Nanobody variants against a 4-oxalocrotonate tautomerase domain-containing protein

The target is a 4-oxalocrotonate tautomerase domain-containing protein from Actinomycetes.

Target sequence: MPHVTVHLCEDLLDDDSSRAIIHHLTEAVAGVAGGWARPLVVVELFGVPRAHWGLGGTPAVEHVANVTLAVRDRAFDDSVIPDAAARFIAAITDGMLAALGEGIRKNLNVLTLGVPSGRSGVGGEVATWDSTTPSPVP

Starting nanobody, numbered sequentially rather than by an antibody scheme: QVQLVESGGGLVQAGGSLRLSCAASGFTDHILVMAWFRRAPGKEREFVAAIRVSDGRLFYTDSVKGRFTISRDHAKNTVSLQMNSLRPEDTAVYYCATVDSLKEYMYWGQGTRVTVSA

In silico complex, binder last:
Amino acid sequence: MPHVTVHLCEDLLDDDSSRAIIHHLTEAVAGVAGGWARPLVVVELFGVPRAHWGLGGTPAVEHVANVTLAVRDRAFDDSVIPDAAARFIAAITDGMLAALGEGIRKNLNVLTLGVPSGRSGVGGEVATWDSTTPSPVP
Amino acid sequence: QVQLVESGGGLVQAGGSLRLSCAASGFTDHILVMAWFRRAPGKEREFVAAIRVSDGRLFYTDSVKGRFTISRDHAKNTVSLQMNSLRPEDTAVYYCATVDSLKEYMYWGQGTRVTVSA
Repeated sequence: MPHVTVHLCEDLLDDDSSRAIIHHLTEAVAGVAGGWARPLVVVELFGVPRAHWGLGGTPAVEHVANVTLAVRDRAFDDSVIPDAAARFIAAITDGMLAALGEGIRKNLNVLTLGVPSGRSGVGGEVATWDSTTPSPVP
Repeated sequence: QVQLVESGGGLVQAGGSLRLSCAASGFTDHILVMAWFRRAPGKEREFVAAIRVSDGRLFYTDSVKGRFTISRDHAKNTVSLQMNSLRPEDTAVYYCATVDSLKEYMYWGQGTRVTVSA
């Protein structure tokens, strides 16, 4: 399951922006990974007080947003999704700007993580996959 | 493991209807999504429709919205695709697929062929 975690200054979150972020990030990930992913994209939003953002040892008072996408590491194989990292970063950036406006661009960071087989779990059970089983799911 | 068997494919004229079925058997407790994909000659598999098992929410690709309906019979572990107002461009092999939370693999059936003649 694609998992998107957003940390952003809490004054950017309200009922409208939270719905917009969830919608646009779901569409961004599904647009790169494929329509099958849309029902499976998880988006979690965390509002951070401005005084709780540290940069270089002091609180950062500018609008800051960090987005982390975690997917199976297979997503970054060109044979599965060509140029996946660049496409995810671009789509997620565009989704965040659609939800919050152009003004956050310079303070928007995007990180993509590939999770290896055996490094995720559900209900205490380890999720695994291998290269011998065909799968279109990154 | 999950085993998937599609059925209901055939030859139909444009404007006609078909209903596809997919029976899921084996270890089905971890299925998150049941879906239909299709592959037209010379093309990659593309998403058609899905149902999320937890809440029954439905998802469709734009080209089939209003014409196709996905449904699930919980008691029988079957998913169906009702295809109405069929067009020649719907011609493809249709595959049933599931997404499993623990294996994180998308299991596939053998496919069922749908041919829509002009």

Nothing here has been measured: every structure and every effect on binding is a computed prediction.

Step 1. V99Y replaces a small branched side chain in the binder's CDR3 loop with an aromatic one. The starting design has no reliable placement on the target, so Val99 has no contacts to describe. The bottom line on V99Y is greatly improved predicted binding. Tyr99 lies against the target's helical residues Trp36 and Leu40 and hydrogen-bonds to Arg72, on a target strand. Tyrosine probably suits this spot because its ring covers a hydrophobic patch while its hydroxyl reaches a polar partner. The replacement is carried forward.

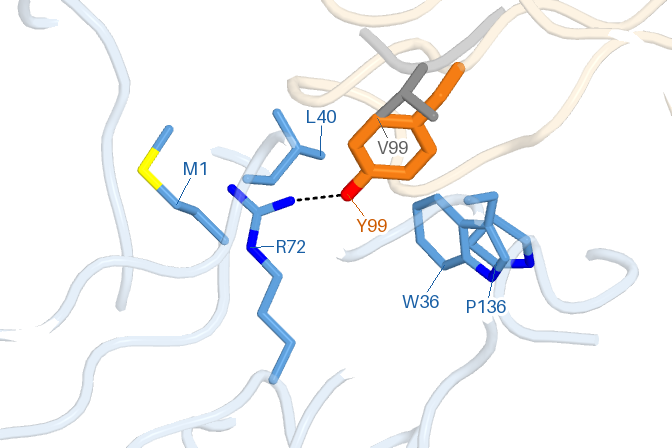
V99Y, with the old side chain in gray, the new one in orange, and target residues including Trp36, Leu40 and Arg72 in blue. Throughout, dashed lines are the polar contacts of just the one model drawn; a bond that most other predictions lack is treated as absent in the text.

Step 2. Y99L puts leucine in place of the tyrosine that spans target Trp36, Leu40 and Arg72. The prediction flags a possible large loss of affinity. The binder no longer has a dependable position on the target. Leucine is shorter and has neither ring nor hydroxyl, which suggests that hydrophobicity alone is insufficient here. Tyr99 stays.

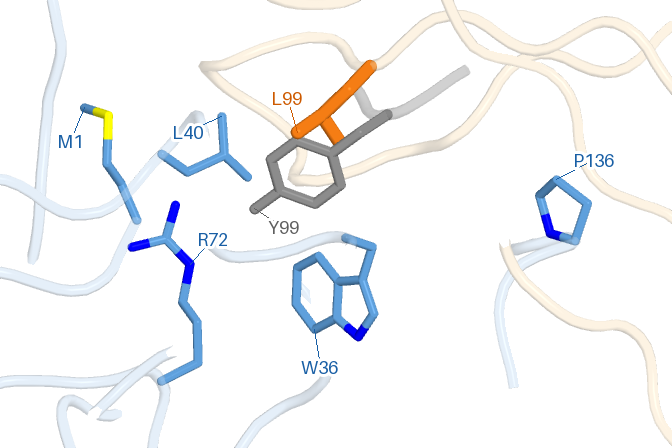
Y99L beside target Trp36, Leu40 and Arg72.

Step 3. E104L removes a CDR3 glutamate that rests against target Arg72 and Trp129 and forms a salt bridge with that arginine. Set against the best design so far, the variant is predicted to be a much weaker binder. Its placement becomes too uncertain to assign contacts. Leucine cannot pair with the arginine's positive charge, a likely reason for the loss, and the replacement is dropped.

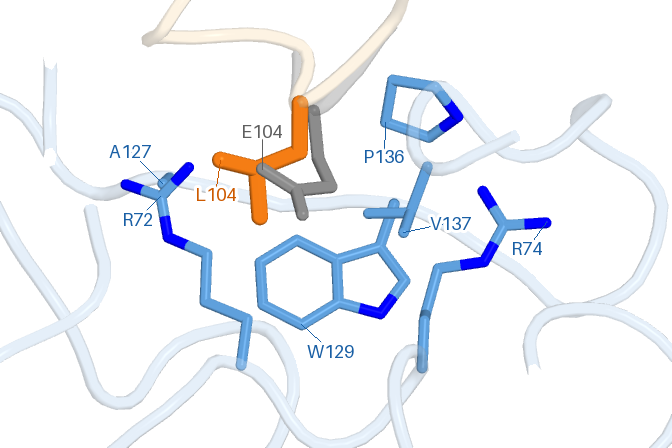
E104L laid onto the earlier design's pose, near target Arg72, Arg74 and Trp129.

Step 4. S101W enlarges a CDR3 serine whose backbone hydrogen-bonds to target Arg72. For S101W, the result is far poorer computed binding. No convincing bound arrangement emerges. Tryptophan has the same backbone groups to offer, but its bulk may keep the loop from sitting where they can reach the target. The design keeps serine.

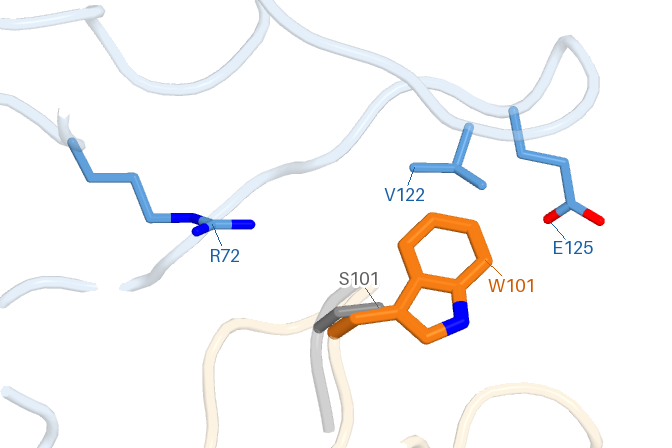
S101W with target Arg72, Val122 and Glu125.

Step 5. Y99E+L102F changes two CDR3 residues. Tyr99 contacts target Trp36, Leu40 and Arg72, while Leu102 lies against target Glu125 and Ala127 and shares a backbone-to-backbone hydrogen bond with Thr128. The pair is flagged for a possible steep fall in predicted affinity. The modelled complex is too uncertain to interpret. A charge beside the hydrophobic patch could be costly, as could a rigid ring at position 102, but their effects cannot be separated. Neither is kept.

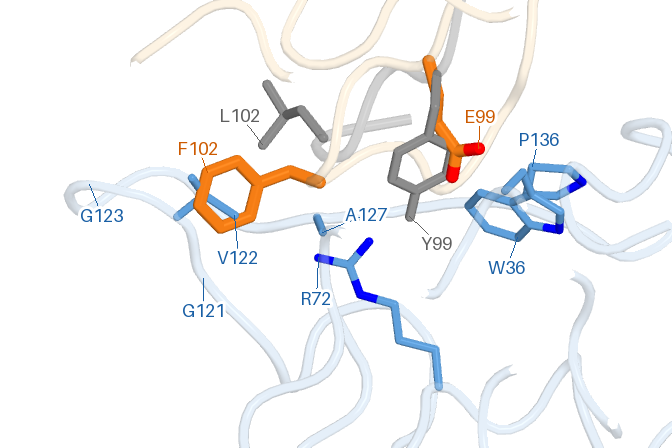
Y99E+L102F laid onto the earlier design's pose, near target Trp36, Arg72, Val122 and Ala127.

Step 6. M106Y replaces a CDR3 methionine that nestles against target Trp36 and Pro136. Compared with the best design so far, this variant is expected to bind more weakly. Tyr106 keeps both partners, adds target Val137 and hydrogen-bonds to the backbone of Trp36. Elsewhere, binder Val33 and Ala50 gain contact with target Pro39, but binder Arg52 loses its hold on that proline and binder Leu32 leaves target Leu40. The ring may win local contacts at the expense of the wider fit, so Met106 stays.

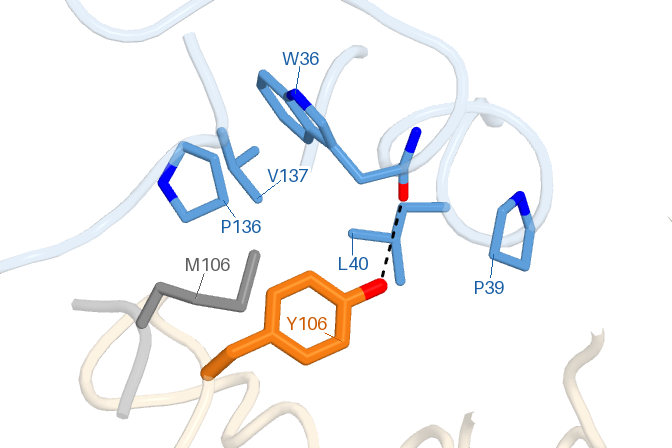
M106Y among target Trp36, Pro136 and Val137.

Step 7. Y99I+L102W trims the binder residue that meets target Trp36, Leu40 and Arg72, and enlarges the one beside target Glu125, Ala127 and Thr128. The upshot is poorer predicted binding. The binder shifts, leaving Ile99 with only Leu40 and Trp102 just grazing target Val122 and Ala127. The hydrogen bonds from both positions vanish, as does that from binder His30 to target Glu125. These losses plausibly explain the decline, though neither replacement can be blamed alone. Both are set aside.

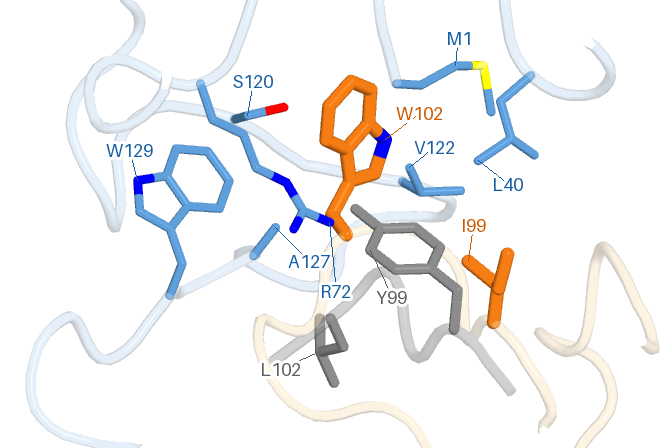
Y99I+L102W with target Leu40, Arg72, Val122 and Ala127.

Step 8. V33M lengthens a CDR1 side chain that touches target Leu40. The computed flag on V33M is a possible loss of affinity. Met33 meets target Pro39 instead, binder Tyr99 and Met106 both lose target Trp36, and the backbone hydrogen bond to target Arg72 passes from binder Ser101 to Glu104. The long side chain seems to disturb how CDR3 sits. Val33 is retained.

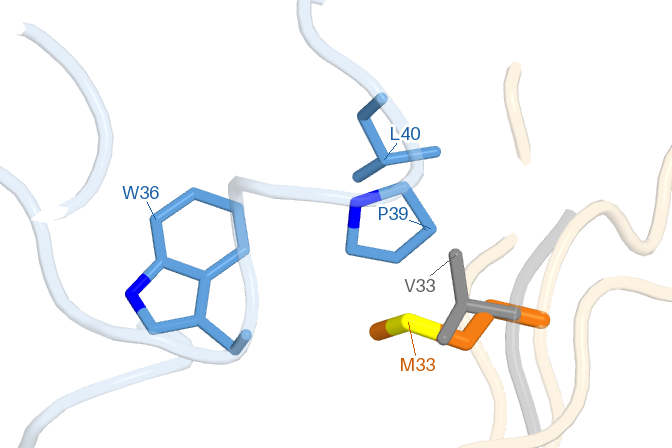
V33M near target Trp36, Pro39 and Leu40.

Step 9. E104D shortens, by one carbon, the acidic CDR3 side chain that lies against target Trp129 and pairs with Arg72. Relative to the best design so far, the variant is a stronger binder in the prediction. Asp104 preserves those interactions, touches target Pro136, and adds a salt bridge and a hydrogen bond from its backbone to target Arg74. The shorter reach appears to put the carboxylate where both arginines can share it. E104D is carried forward with V99Y.

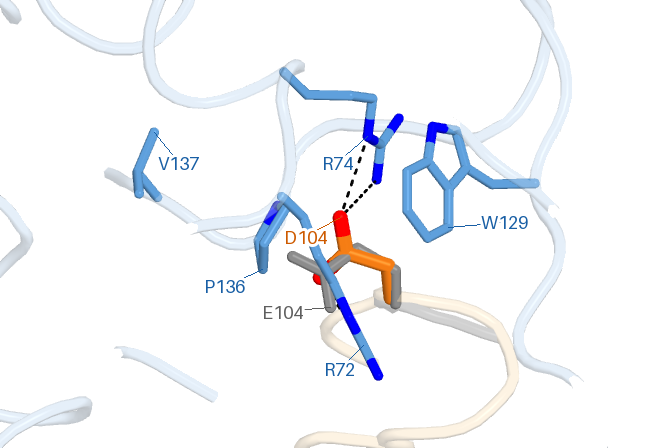
E104D with target Arg72, Arg74, Trp129 and Pro136.

Step 10. V33L puts a larger branched residue at the CDR1 position that contacts target Leu40. On balance, predicted binding is essentially unaffected. Leu33 keeps Leu40 and also reaches target Trp36 and Pro39, while binder Phe59 in CDR2 loses target Arg38. The gains and the loss may cancel, and holding on to Leu40 may be why leucine is tolerated better than methionine. Valine remains in place.

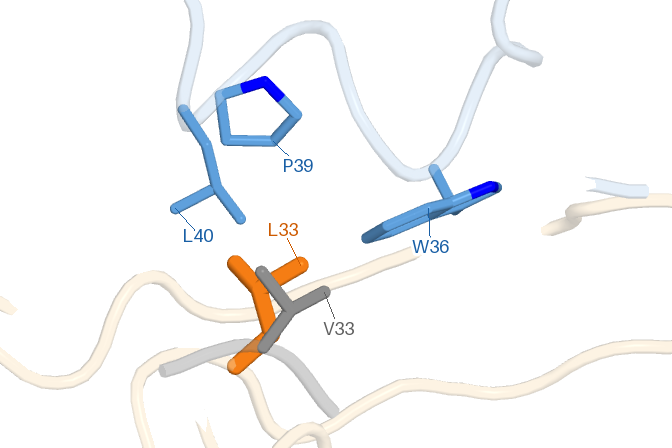
V33L beside target Trp36, Pro39 and Leu40.

Step 11. L102R introduces a positive charge where the binder's leucine lies along target Glu125 and Ala127 and bonds to the backbone of Thr128. The prediction flags this as possibly neutral for affinity. Arg102 keeps the backbone bond and trades the packing for a salt bridge with Glu125. Pairing charges means partly stripping them of water, so the bridge may be worth no more than the packing it replaces. Leu102 stays.

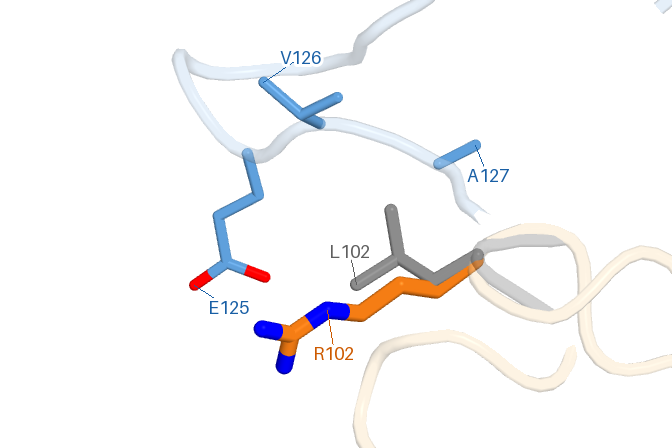
L102R alongside target Glu125, Val126 and Ala127.

Step 12. Y105D swaps a CDR3 ring resting on target Thr133 and Pro134 for a short acid. The bottom line is poorer modelled binding. Asp105 only brushes target Pro136, and binder Tyr99 and Asp104 both lose contact with that proline. The missing ring may contribute, or the cost may lie in placing a charge beside an uncharged stretch of target loop. The replacement is not adopted.

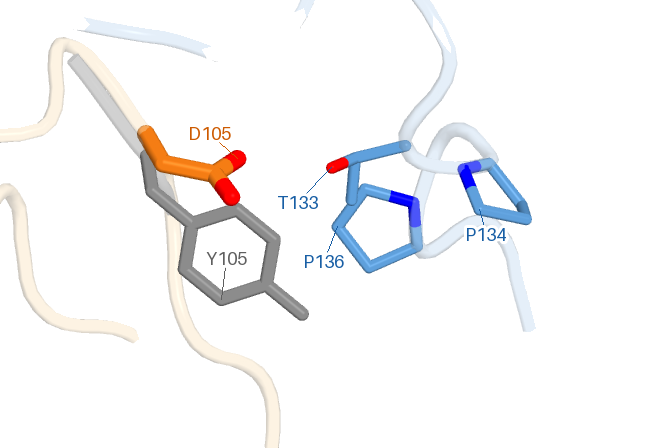
Y105D near target Thr133, Pro134 and Pro136.

Step 13. Y99I, now on its own, replaces the tyrosine that at this stage touches target Trp36, Leu40 and Pro136 and hydrogen-bonds to Arg72. The flag here is a possible large drop in computed affinity. Ile99 retains Trp36 and Leu40 but loses Pro136 and the hydrogen bond, and neighbouring CDR3 contacts rearrange. Valine, leucine and isoleucine all fall well short of tyrosine, which points to a need for its ring, its hydroxyl or both. Tyr99 is kept.

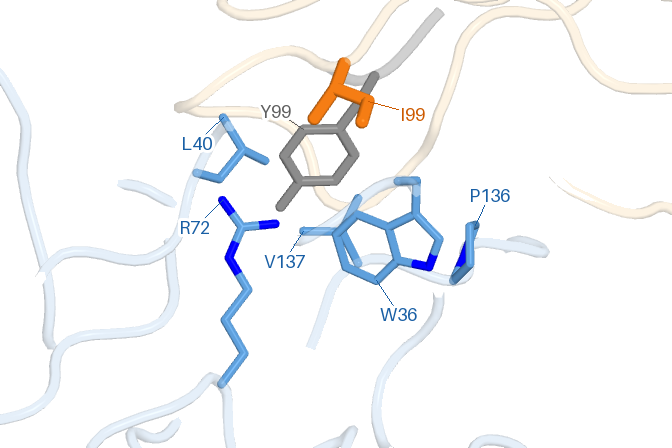
Y99I with target Trp36, Leu40, Arg72 and Pro136.

Step 14. D100S changes a CDR3 aspartate that has no persistent contact with the target. Next to the best design so far, the variant is predicted to be a weaker binder. Ser100 likewise finds no lasting partner, while binder His30 and Leu102 gain contact with target Val122. The contacts do not explain this result, though an effect on loop shape or overall charge is conceivable. Asp100 stays.

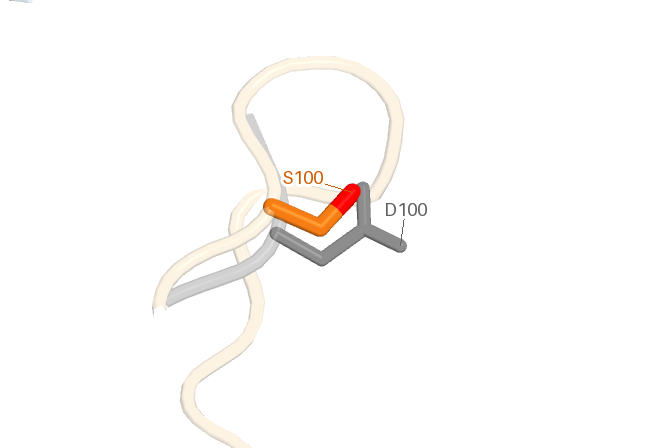
D100S, with no target residue close enough to be drawn.

Step 15. D104M removes the binder carboxylate that pairs with target Arg72 and Arg74, beside Trp129 and Pro136. The net effect is much poorer predicted binding. The binder cannot be placed with any assurance. Methionine fares as leucine does in step 3, strengthening the inference that this position needs a negative charge. Asp104 is retained.

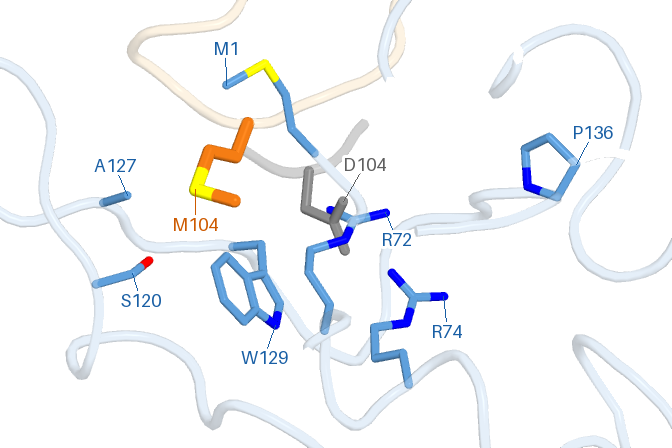
D104M among target Arg72, Arg74, Trp129 and Pro136.

Step 16. H30R replaces the CDR1 histidine that hydrogen-bonds to target Glu125. The prediction signals a possible loss of affinity. Arg30 makes only glancing contact with the glutamate, although binder Val33 gains target Pro39 and binder Leu102 gains target Val122. Opposite charges still need suitable geometry, and arginine may be too long to reproduce the histidine's bond. His30 stays.

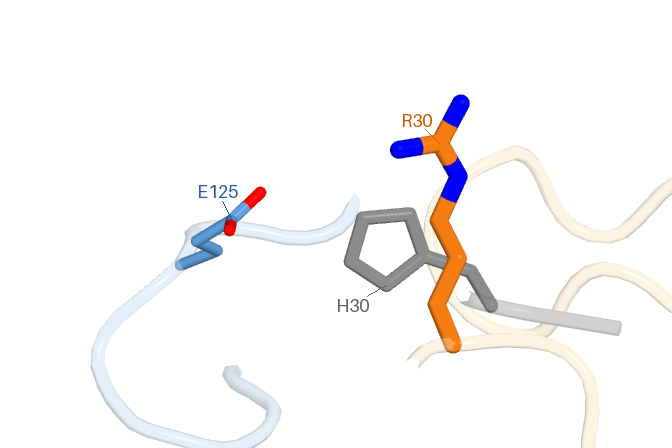
H30R beside target Glu125.

Step 17. S101D+Y105G puts an acid at the CDR3 position whose backbone bonds to target Arg72, and removes the ring that lies on target Thr133 and Pro134. Set against the best design so far, the variant is predicted to bind more strongly. Asp101 keeps the backbone bond and adds a salt bridge with Arg72, while Gly105 scarcely meets the target loop. Binder His30 and Leu102 gain target Val122 and framework Glu44 gains target Pro138, though binder Tyr99 and Asp104 lose target Pro136. The new charge pair may help, and glycine may let CDR3 relax, but neither replacement is tested alone. Both are kept.

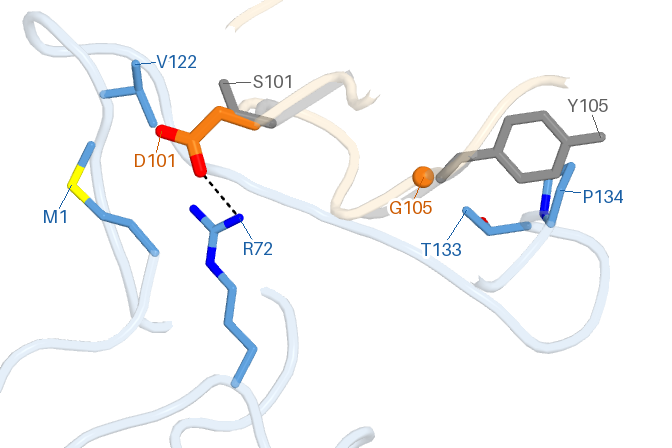
S101D+Y105G with target Arg72, Val122, Thr133 and Pro134.

The best design overall is V99Y+S101D+E104D+Y105G, which has a confidently modelled interface and is predicted to bind far better than the start.

Final sequence: QVQLVESGGGLVQAGGSLRLSCAASGFTDHILVMAWFRRAPGKEREFVAAIRVSDGRLFYTDSVKGRFTISRDHAKNTVSLQMNSLRPEDTAVYYCATYDDLKDGMYWGQGTRVTVSA

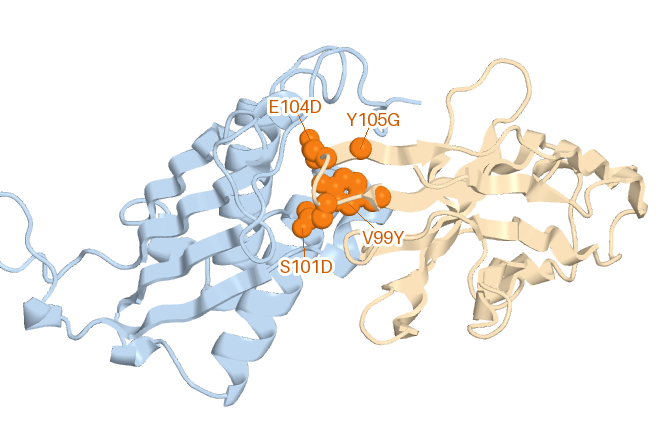
The whole final complex, with the target in pale blue, the binder in pale orange and the side chains that differ from the start as orange spheres.

The predictions favor a binder whose CDR3 serves both the target's hydrophobic patch at Trp36 and Leu40 and its basic pair, Arg72 and Arg74. Tyrosine at binder position 99 links the two regions. Position 104 calls for an acid, preferably aspartate, which reaches both arginines. Aspartate at 101 and glycine at 105 are favored as a pair. At 102, leucine and arginine do about equally well, and both preserve the backbone bond to target Thr128.

Around that core, the predictions favor histidine at binder position 30 for target Glu125, valine or leucine at 33 for target Leu40, and flexible methionine at 106 for target Trp36 and Pro136. Aspartate is preferred to serine at 100, despite having no steady partner. In the final model, binder Phe37, Phe47, Arg52 and Phe59 also cover the target from Gly35 to Pro39, and binder Tyr107 and Trp108 meet target Pro134 and Ser135, though no replacement tests them.

The predictions argue against aliphatic residues at 99, hydrophobic residues at 104, tryptophan at 101 and aspartate at 105. They also disfavor the larger arginine at 30, methionine at 33 and tyrosine at 106, each of which brings some new contacts but gives up established ones.